# Fitting a nanobody to the RUN domain of RUFY3

On the RUN domain of human RUFY3, this nanobody covers a helical surface where glutamates and lysines mingle with leucines and aromatic rings, along with a loop that presents a phenylalanine and a leucine.

Target sequence: DSDYAPLQQFFVVMEHCLKHGLKAKKTFLGQNKSFWGPLELVEKLVPEAAEITASVKDLPGLKTPVGRGRAWLRLALMQKKLSEYMKALINKKELLSEFYEPNALMMEEEGAIIAGLLVGLNVIDANFCMKGE

Starting nanobody: QLQLVESGGGLVQPGGSLRLSCAASGFTFDFFGMAWVRQPHGKGLEYIATINDDGSRTWYSDSVKGRFTISRDNAKNTLYLQMNSLKPEDTAMYYCAKTYSLDYLGGEFDYKGQGTQVTVSS

Folding the sequences together gives this model.
Amino acid sequence: DSDYAPLQQFFVVMEHCLKHGLKAKKTFLGQNKSFWGPLELVEKLVPEAAEITASVKDLPGLKTPVGRGRAWLRLALMQKKLSEYMKALINKKELLSEFYEPNALMMEEEGAIIAGLLVGLNVIDANFCMKGE
Amino acid sequence: QLQLVESGGGLVQPGGSLRLSCAASGFTFDFFGMAWVRQPHGKGLEYIATINDDGSRTWYSDSVKGRFTISRDNAKNTLYLQMNSLKPEDTAMYYCAKTYSLDYLGGEFDYKGQGTQVTVSS
């Protein structure tokens, strides 16, 4: 739930890591920096993630990439899959380089910051996802 | 290095047809949606057609719906636009564009090519 303070803090830090070092999008209609792109591609790495991605795209009133990215993270957490999906993503540095500058936190070879976040998540994930939707 | 190279433009009479091609390289082509956009001389860019990563979904602007067909060949890393029943108002520079997404999100392109000119006149 959005009112649970440790969960909110987790997402603040996770989103910061996901935003850090994103390449500027070269658009002729405007710039829109977003971590939705990398998250959407998790289904290419772990096919089961397609369910979450499709659910996010079906949510009424959720049309912005930022909103979709946030919903994706929360749905993945609720299904107890966030750790698995994030680990799959950070292990594919060649794919991540399409979205991130070399200095980005997501491009860190050992992924120590992301790994630390996922360790903290285990306690939160277990309590939160057991409650369902 | 990411490249999008459009070809197939030219001069054609009203009612004629052209097929545009876009050769893509430097990225995993079948991970991303693609689009054709055009720019008439002295005017802004107009989305005309989009296609998702595997070609299963497409979108067309009302100005070209029924006349243009977008397609892709992921084995050849190539995007296509079949343009039929061409009109003088279709005259524009046509660009191939790569989206930031597997699917169409409208207005989110992170790269476009140099363009190919299509001129429809008698």
């Amino acid at each position: 739930d959005s009112d649970y303070a440790p969960l909110q803090q987790f997402f603040v830090v996770m989103e910061h890591c996901l935003k850090h070092g994103l390449k500027a999008k070269k658009t002729f209609l405007g710039q829109n920096k977003s971590f939705w792109g990398p998250l959407e591609l998790v289904e290419k790495l772990v096919p089961e993630a397609a369910e979450i991605t499709a659910s996010v795209k079906d949510l009424p009133g959720l049309k912005t990439p930022v909103g979709r990215g946030r919903a994706w993270l929360r749905l993945a957490l609720m299904q107890k899959k966030l750790s698995e999906y994030m680990k799959a993503l950070i292990n594919k540095k060649e794919l991540l380089s399409e979205f991130y500058e070399p200095n980005a936190l997501m491009m860190e070879e050992e992924g120590a910051i992301i790994a630390g976040l996922l360790v903290g998540l285990n306690v939160i994930d277990a309590n939160f996802c057991m409650k369902g939707e | 290095q990411l490249q999008l190279v459009e070809s197939g433009g030219g001069l054609v009479q009203p009612g004629g047809s052209l097929r545009l091609s876009c050769a893509a390289s430097g990225f995993t082509f079948d991970f991303f949606g693609m689009a054709w956009v055009r720019q008439p001389h002295g005017k802004g860019l107009e989305y005309i057609a989009t296609i998702n990563d595997d070609g299963s979904r497409t979108w067309y602007s009302d100005s070209v719906k029924g006349r243009f067909t977008i397609s892709r060949d992921n084995a050849k890393n190539t995007l296509y636009l079949q343009m039929n029943s061409l009109k003088p108002e279709d005259t524009a520079m046509y660009y191939c564009a790569k989206t930031y997404s597997l699917d169409y999100l409208g207005g989110e392109f992170d790269y476009k090519g140099q363009g190919t000119q299509v001129t429809v006149s008698s």

Residues are numbered sequentially along each chain, not by an antibody scheme. Every structure and every shift in binding here comes from prediction, not measurement.

At the start, the binder's framework residues V37 and L45 lie against target F28. Its first binding loop, CDR1, lays F31 and F32 on the helices, while its third, CDR3, reaches target E40 and K57. Each variant is built from and compared with the baseline, the best design so far.

## T28->L and Y100->D

Q: What follows from a leucine in CDR1 and an acid in CDR3?

A: The variant scores above the start and becomes the baseline. Binder T28 has no stable partner, whereas leucine rests on target E94 and L95. Aspartate gives up tyrosine's contact with target K25, keeps target F99 and forms a salt bridge to target K33. The pose shifts, and binder D110 also pairs with that lysine. Either replacement could supply the gain.

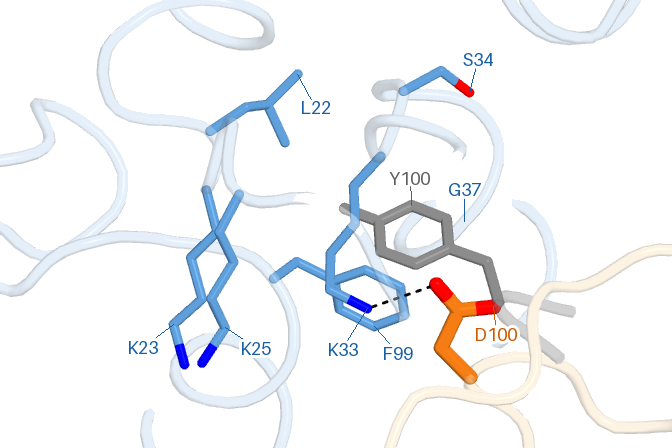
Y100->D near target K25, K33 and F99, with the old side chain gray, the new one orange and target residues blue. In every panel, a dashed line is a polar contact in that particular model; the description keeps to bonds found in a majority of the models.

## F31->K and E108->V

Q: Suppose CDR1 gains a charge while CDR3 loses one?

A: The pair ranks far worse. In the baseline, binder F31 sits against target K44, L45 and L95, and binder E108 against target T27 and Q31. The variant cannot be placed reliably, so a penalty for burying lysine among leucines is only a guess.

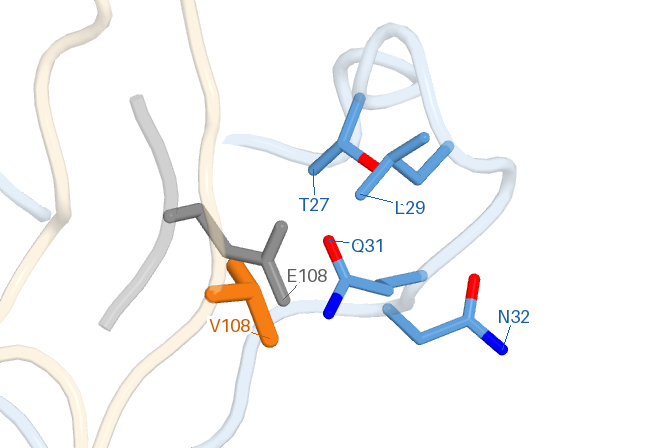
E108->V with target T27, L29, Q31 and N32.

## M34->L and D100->F

Q: How do leucine beside CDR1 and phenylalanine in CDR3 fare?

A: They score about level with the baseline, which stays. Neither residue at binder position 34 holds a target contact. Phenylalanine trades the salt bridge for packing against target T27 and K33, which suggests that the charge pair can be replaced.

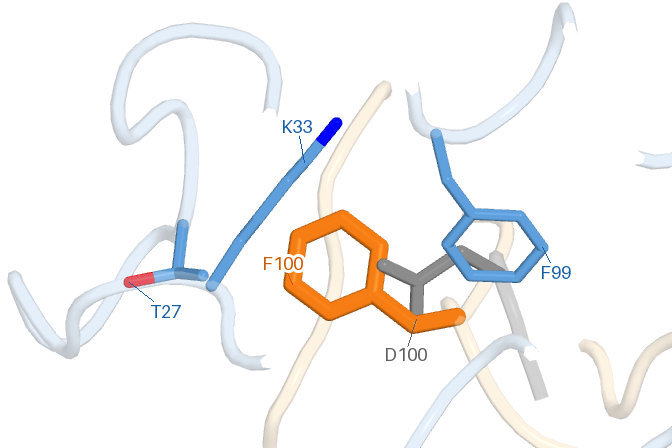
D100->F with target T27, K33 and F99.

## S101->Y

Q: What if a CDR3 serine becomes tyrosine, which also carries a hydroxyl?

A: This replacement is predicted to impair binding severely. Binder S101 hydrogen-bonds to target E40, but with tyrosine no dependable pose emerges. The ring is probably too large for the space.

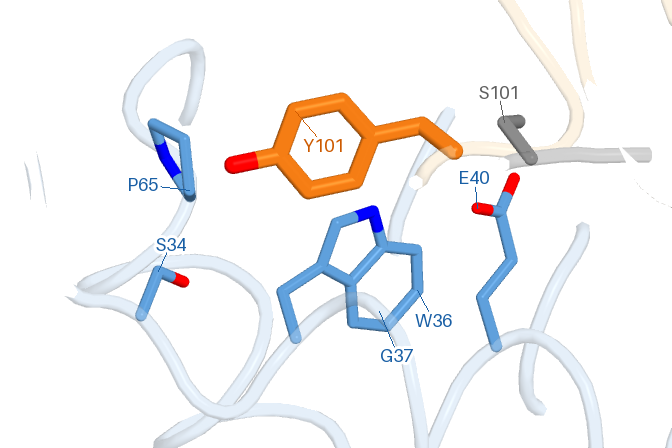
S101->Y with target W36, G37 and E40.

## F32->M and L102->A

Q: What comes of a more flexible side chain in CDR1 and a shorter one in CDR3?

A: The ranking hardly moves, and neither is kept. Methionine retains phenylalanine's contacts with target L41 and E98. Binder L102 lies against target E40, L41 and E43, whereas alanine only grazes that helix, so leucine's bulk may contribute little.

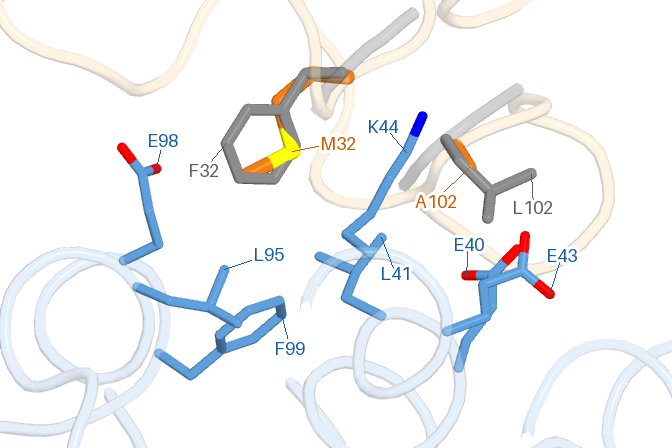
F32->M and L102->A with target E40, L41, E43 and E98.

## F27->K and S101->T

Q: How does lysine in CDR1 do alongside threonine in CDR3?

A: The variant ranks better, and both replacements carry forward. Binder F27 only brushes target E98, while lysine lies along target E94, where its positive charge plausibly suits the acidic surroundings. Threonine loses serine's hydrogen bond to target E40, and binder Q1 gains a backbone hydrogen bond to target E98. The contacts point toward the lysine without isolating it.

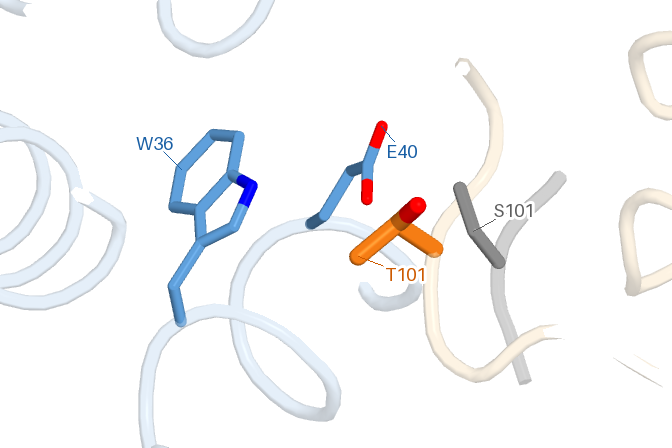
S101->T with target W36 and E40.

## K27->N and G107->L

Q: What if the new lysine becomes asparagine and a CDR3 glycine becomes leucine?

A: Predicted binding is about unchanged, so the baseline stands. Asparagine hydrogen-bonds to target E94, suggesting that a neutral polar group can stand in for lysine. Leucine, like the glycine before it, merely skims the loop around target F28.

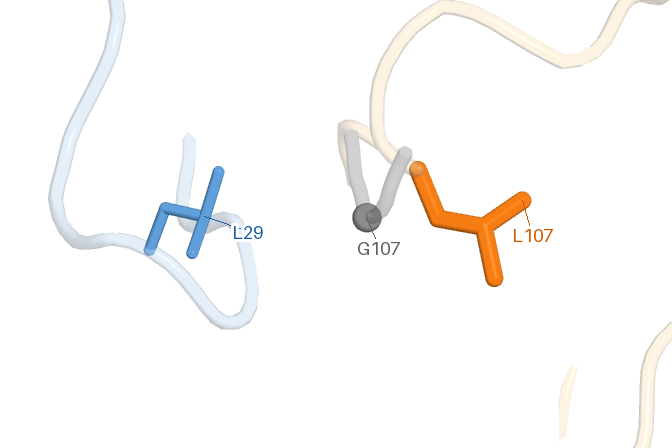
G107->L with target L29.

## L28->R and E108->M

Q: How do arginine in CDR1 and methionine in CDR3 compare with the baseline?

A: They score below it. Binder position 28 loses its packing against target E94 and L95 and brings a positive charge near target K92. Binder F31 also parts from target L45 and L95. Methionine makes fuller contact than glutamate, with target K25, T27 and N32, but apparently cannot offset the disruption in CDR1.

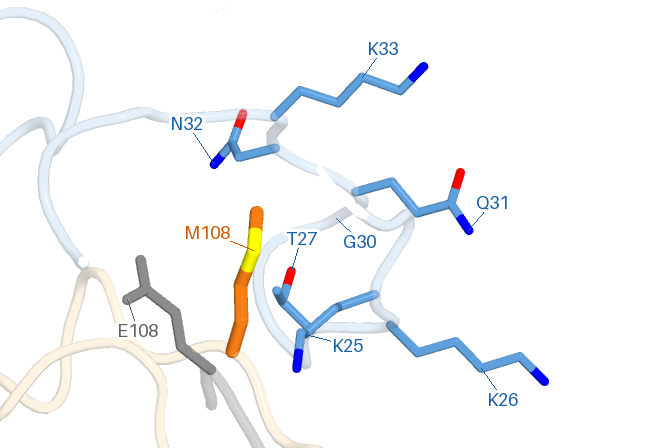
E108->M with target K25, T27 and N32.

## K27->F and L105->G

Q: What happens when phenylalanine returns to CDR1 and a CDR3 leucine loses its side chain?

A: The design ranks far worse. Phenylalanine abandons lysine's contact with target E94, and glycine loses leucine's light touch on target W36, P65 and R68. The binder shifts, and its Q1 no longer bonds to target E98. This variant alone cannot divide the blame.

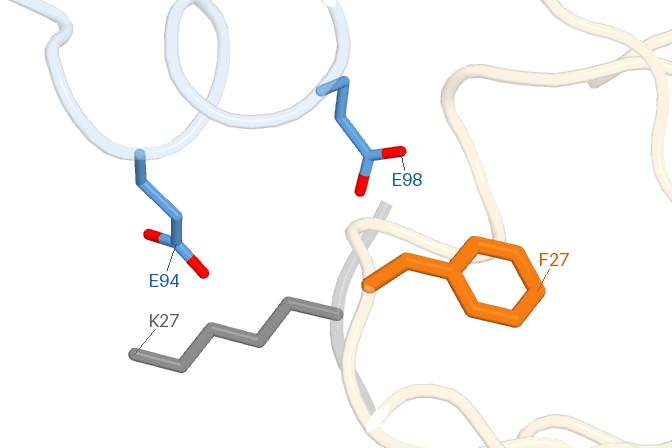
K27->F with target E94 and E98.

## F31->D and D100->Y

Q: Suppose CDR1 trades a ring for an acid, and CDR3 does the reverse?

A: The exchange is predicted to impair binding. Binder D31 keeps target K44 but loses target L45 and L95, a hydrophobic patch poorly suited to a carboxylate. Binder Y100 contacts target K25 and F99 but lacks the salt bridge to target K33. Both losses may matter.

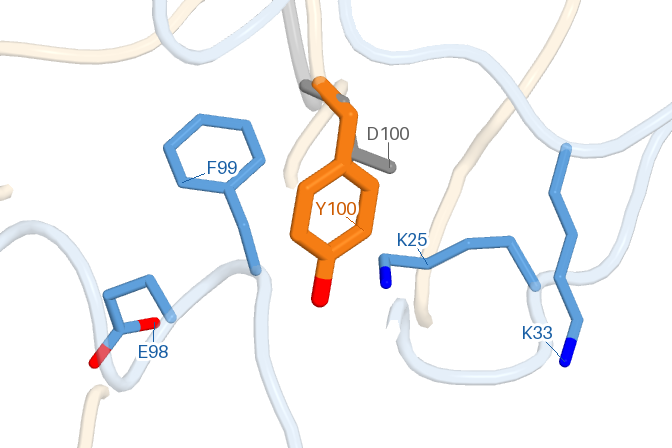
D100->Y with target K25, K33 and F99.

## D100->Y and L102->R

Q: And if the same tyrosine comes with a nearby arginine instead?

A: This variant scores below the baseline. Tyrosine hydrogen-bonds to the backbone of target S34 but again forfeits the bridge to target K33. Arginine pairs with target E43, yet loses leucine's backbone hydrogen bond to target E40 and approaches the positive target K57. A new salt bridge need not pay for the changes around it.

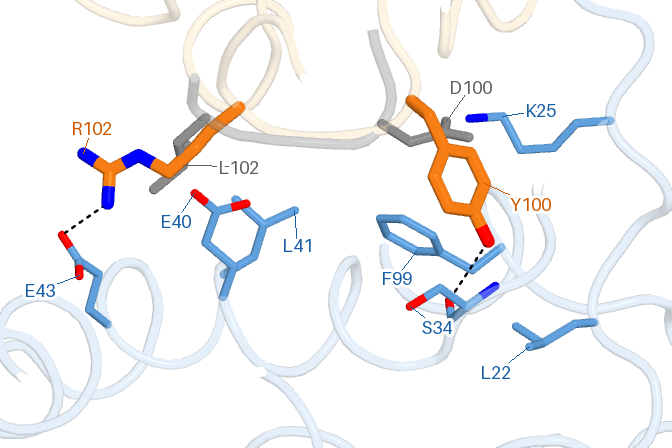
L102->R and D100->Y with target S34, E40, E43 and F99.

## K27->R and D103->I

Q: What about exchanging one base for another in CDR1 while a CDR3 acid turns hydrophobic?

A: The result scores far below the baseline. Arginine keeps lysine's packing against target E94 and adds a salt bridge, but sits near the like charge of target K92. Isoleucine removes an acid from the vicinity of target E40 yet finds no lasting partner. Binder F31 loses target L95, and binder L45 loses target F28, so weakened hydrophobic packing may contribute.

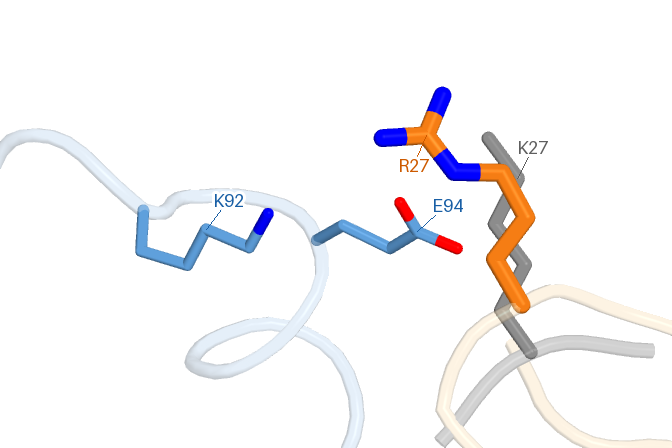
K27->R with target K92 and E94.

## L102->S

Q: How does a small polar residue do in place of this CDR3 leucine?

A: It is predicted to improve binding and joins the baseline. Serine gives up leucine's packing against target E40, L41 and E43, keeps the backbone hydrogen bond to target E40 and adds another through its side chain. Binder T101 now settles against the same glutamate. The gain belongs to this single replacement, probably because a hydroxyl suits a carboxylate better than a hydrocarbon does.

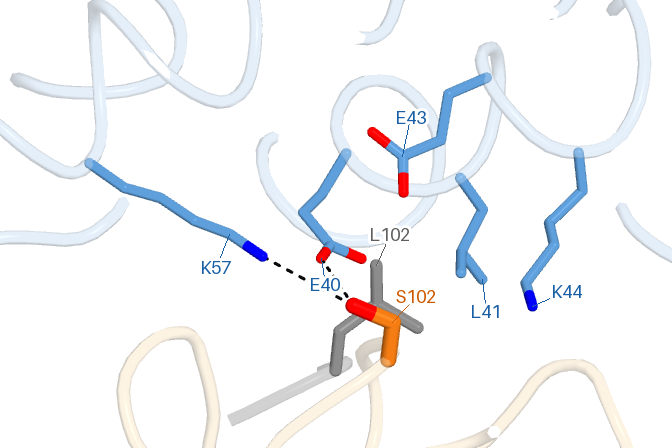
L102->S with target E40, L41 and E43.

## G106->D

Q: What does an acid do in place of a CDR3 glycine?

A: It ranks about the same and is not kept. Glycine has no regular partner, while aspartate meets target W36 and forms salt bridges with target K57 and R68. Binder D103 loses its own bridge to target K57, however, so the new interactions may largely replace an old one.

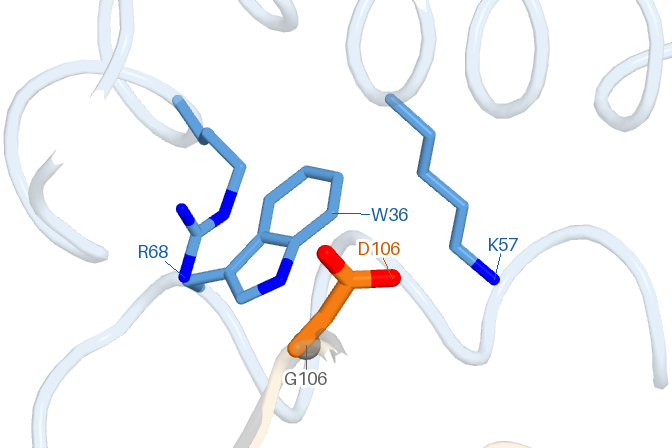
G106->D with target W36, K57 and R68.

## G33->A and T101->S

Q: What if CDR1 gains a methyl group and CDR3 loses one?

A: The variant scores alongside the baseline, which is retained. Binder position 33 stays out of steady contact. Serine replaces threonine's packing against target E40 with a hydrogen bond, while binder S102 loses its bonds there. The neighbors appear to take turns with one partner.

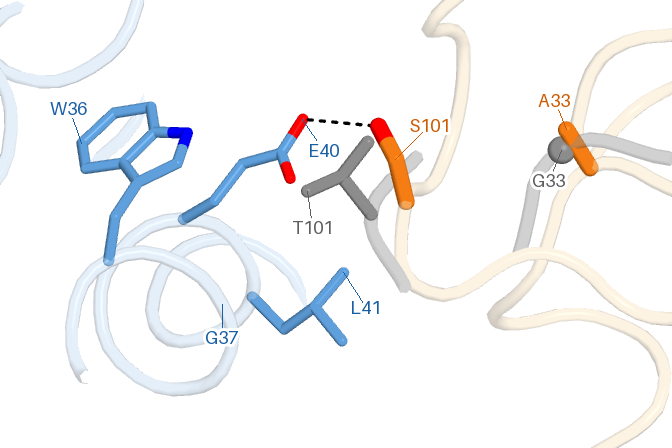
T101->S and G33->A with target W36, G37, E40 and L41.

## K27->F and F109->Y

Q: How does phenylalanine in CDR1 combine with an added hydroxyl in CDR3?

A: The combination is predicted to impair binding greatly. In the baseline, binder K27 contacts target E94, and binder F109 covers target F28 and L29. The variant has no trustworthy pose to explain the drop. K27->F has now accompanied two large losses, which makes it a suspect without clearing the tyrosine.

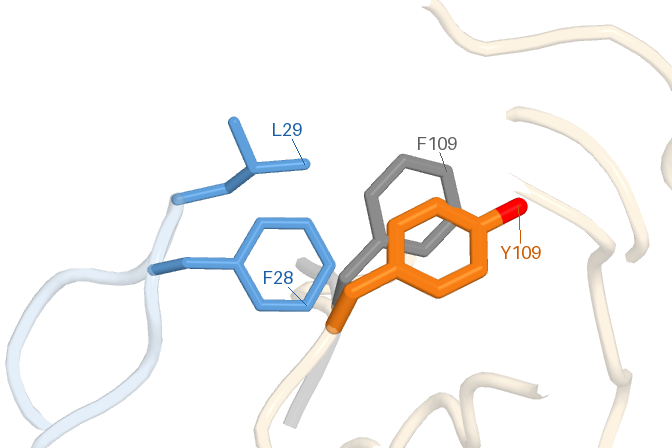
F109->Y with target F28 and L29.

## L105->G

Q: What does this CDR3 glycine do on its own?

A: It leaves the ranking essentially level, and the baseline holds. The backbone hydrogen bond from binder L105 to target R68 disappears, while binder D100 and F109 pick up target K26. This suggests that K27->F drives the earlier loss when paired with L105->G, although the baseline has since changed.

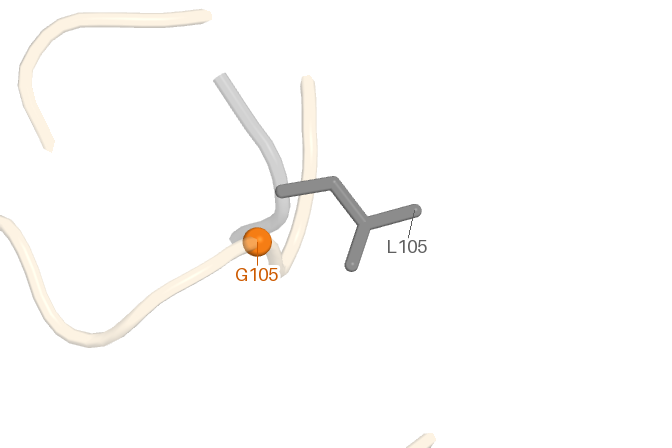
L105->G, with no target residue near enough to be drawn.

## The resulting design

The best design is the L102->S variant, which also carries F27->K, T28->L, Y100->D and S101->T. It ranks far better than the start, and its interface is predicted with moderate confidence.

Final nanobody: QLQLVESGGGLVQPGGSLRLSCAASGKLFDFFGMAWVRQPHGKGLEYIATINDDGSRTWYSDSVKGRFTISRDNAKNTLYLQMNSLKPEDTAMYYCAKTDTSDYLGGEFDYKGQGTQVTVSS

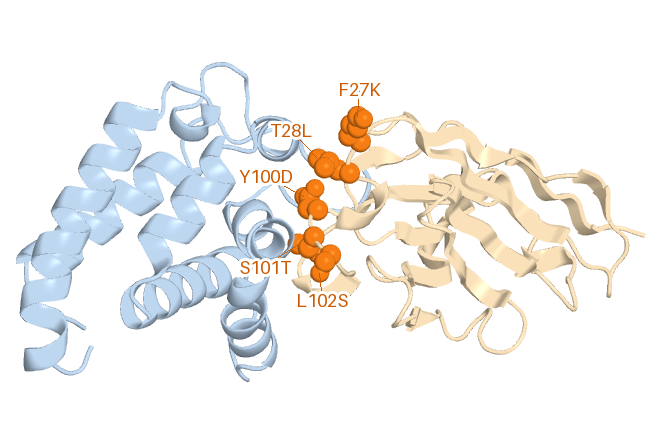
The final complex, with the target pale blue, the binder pale orange and side chains that differ from the start as orange spheres.

## What this target wants

The predictions favor hydrophobic cover in two places. Binder L28, F31 and F32 lie over target L41, L45, L95 and F99, while binder V37, L45 and F109 gather around target F28.

Around those patches, they favor polar partners: lysine or asparagine at binder position 27 for target E94, and small hydroxyl side chains at binder positions 101 and 102 for target E40. Binder S102 is the only gain shown in isolation. Binder D53, D100 and D103 pair with target K44, K33 and K57 respectively, though phenylalanine appears tolerated at position 100.

The clearest thing to avoid in the binder is tyrosine at 101. On the less certain evidence of paired replacements, the predictions also disfavor charges at 28 or 31, phenylalanine at 27, tyrosine at 100, and arginine at 27 together with isoleucine at 103. Adding or removing contacts at binder positions 105 and 106 alone makes little difference to predicted binding.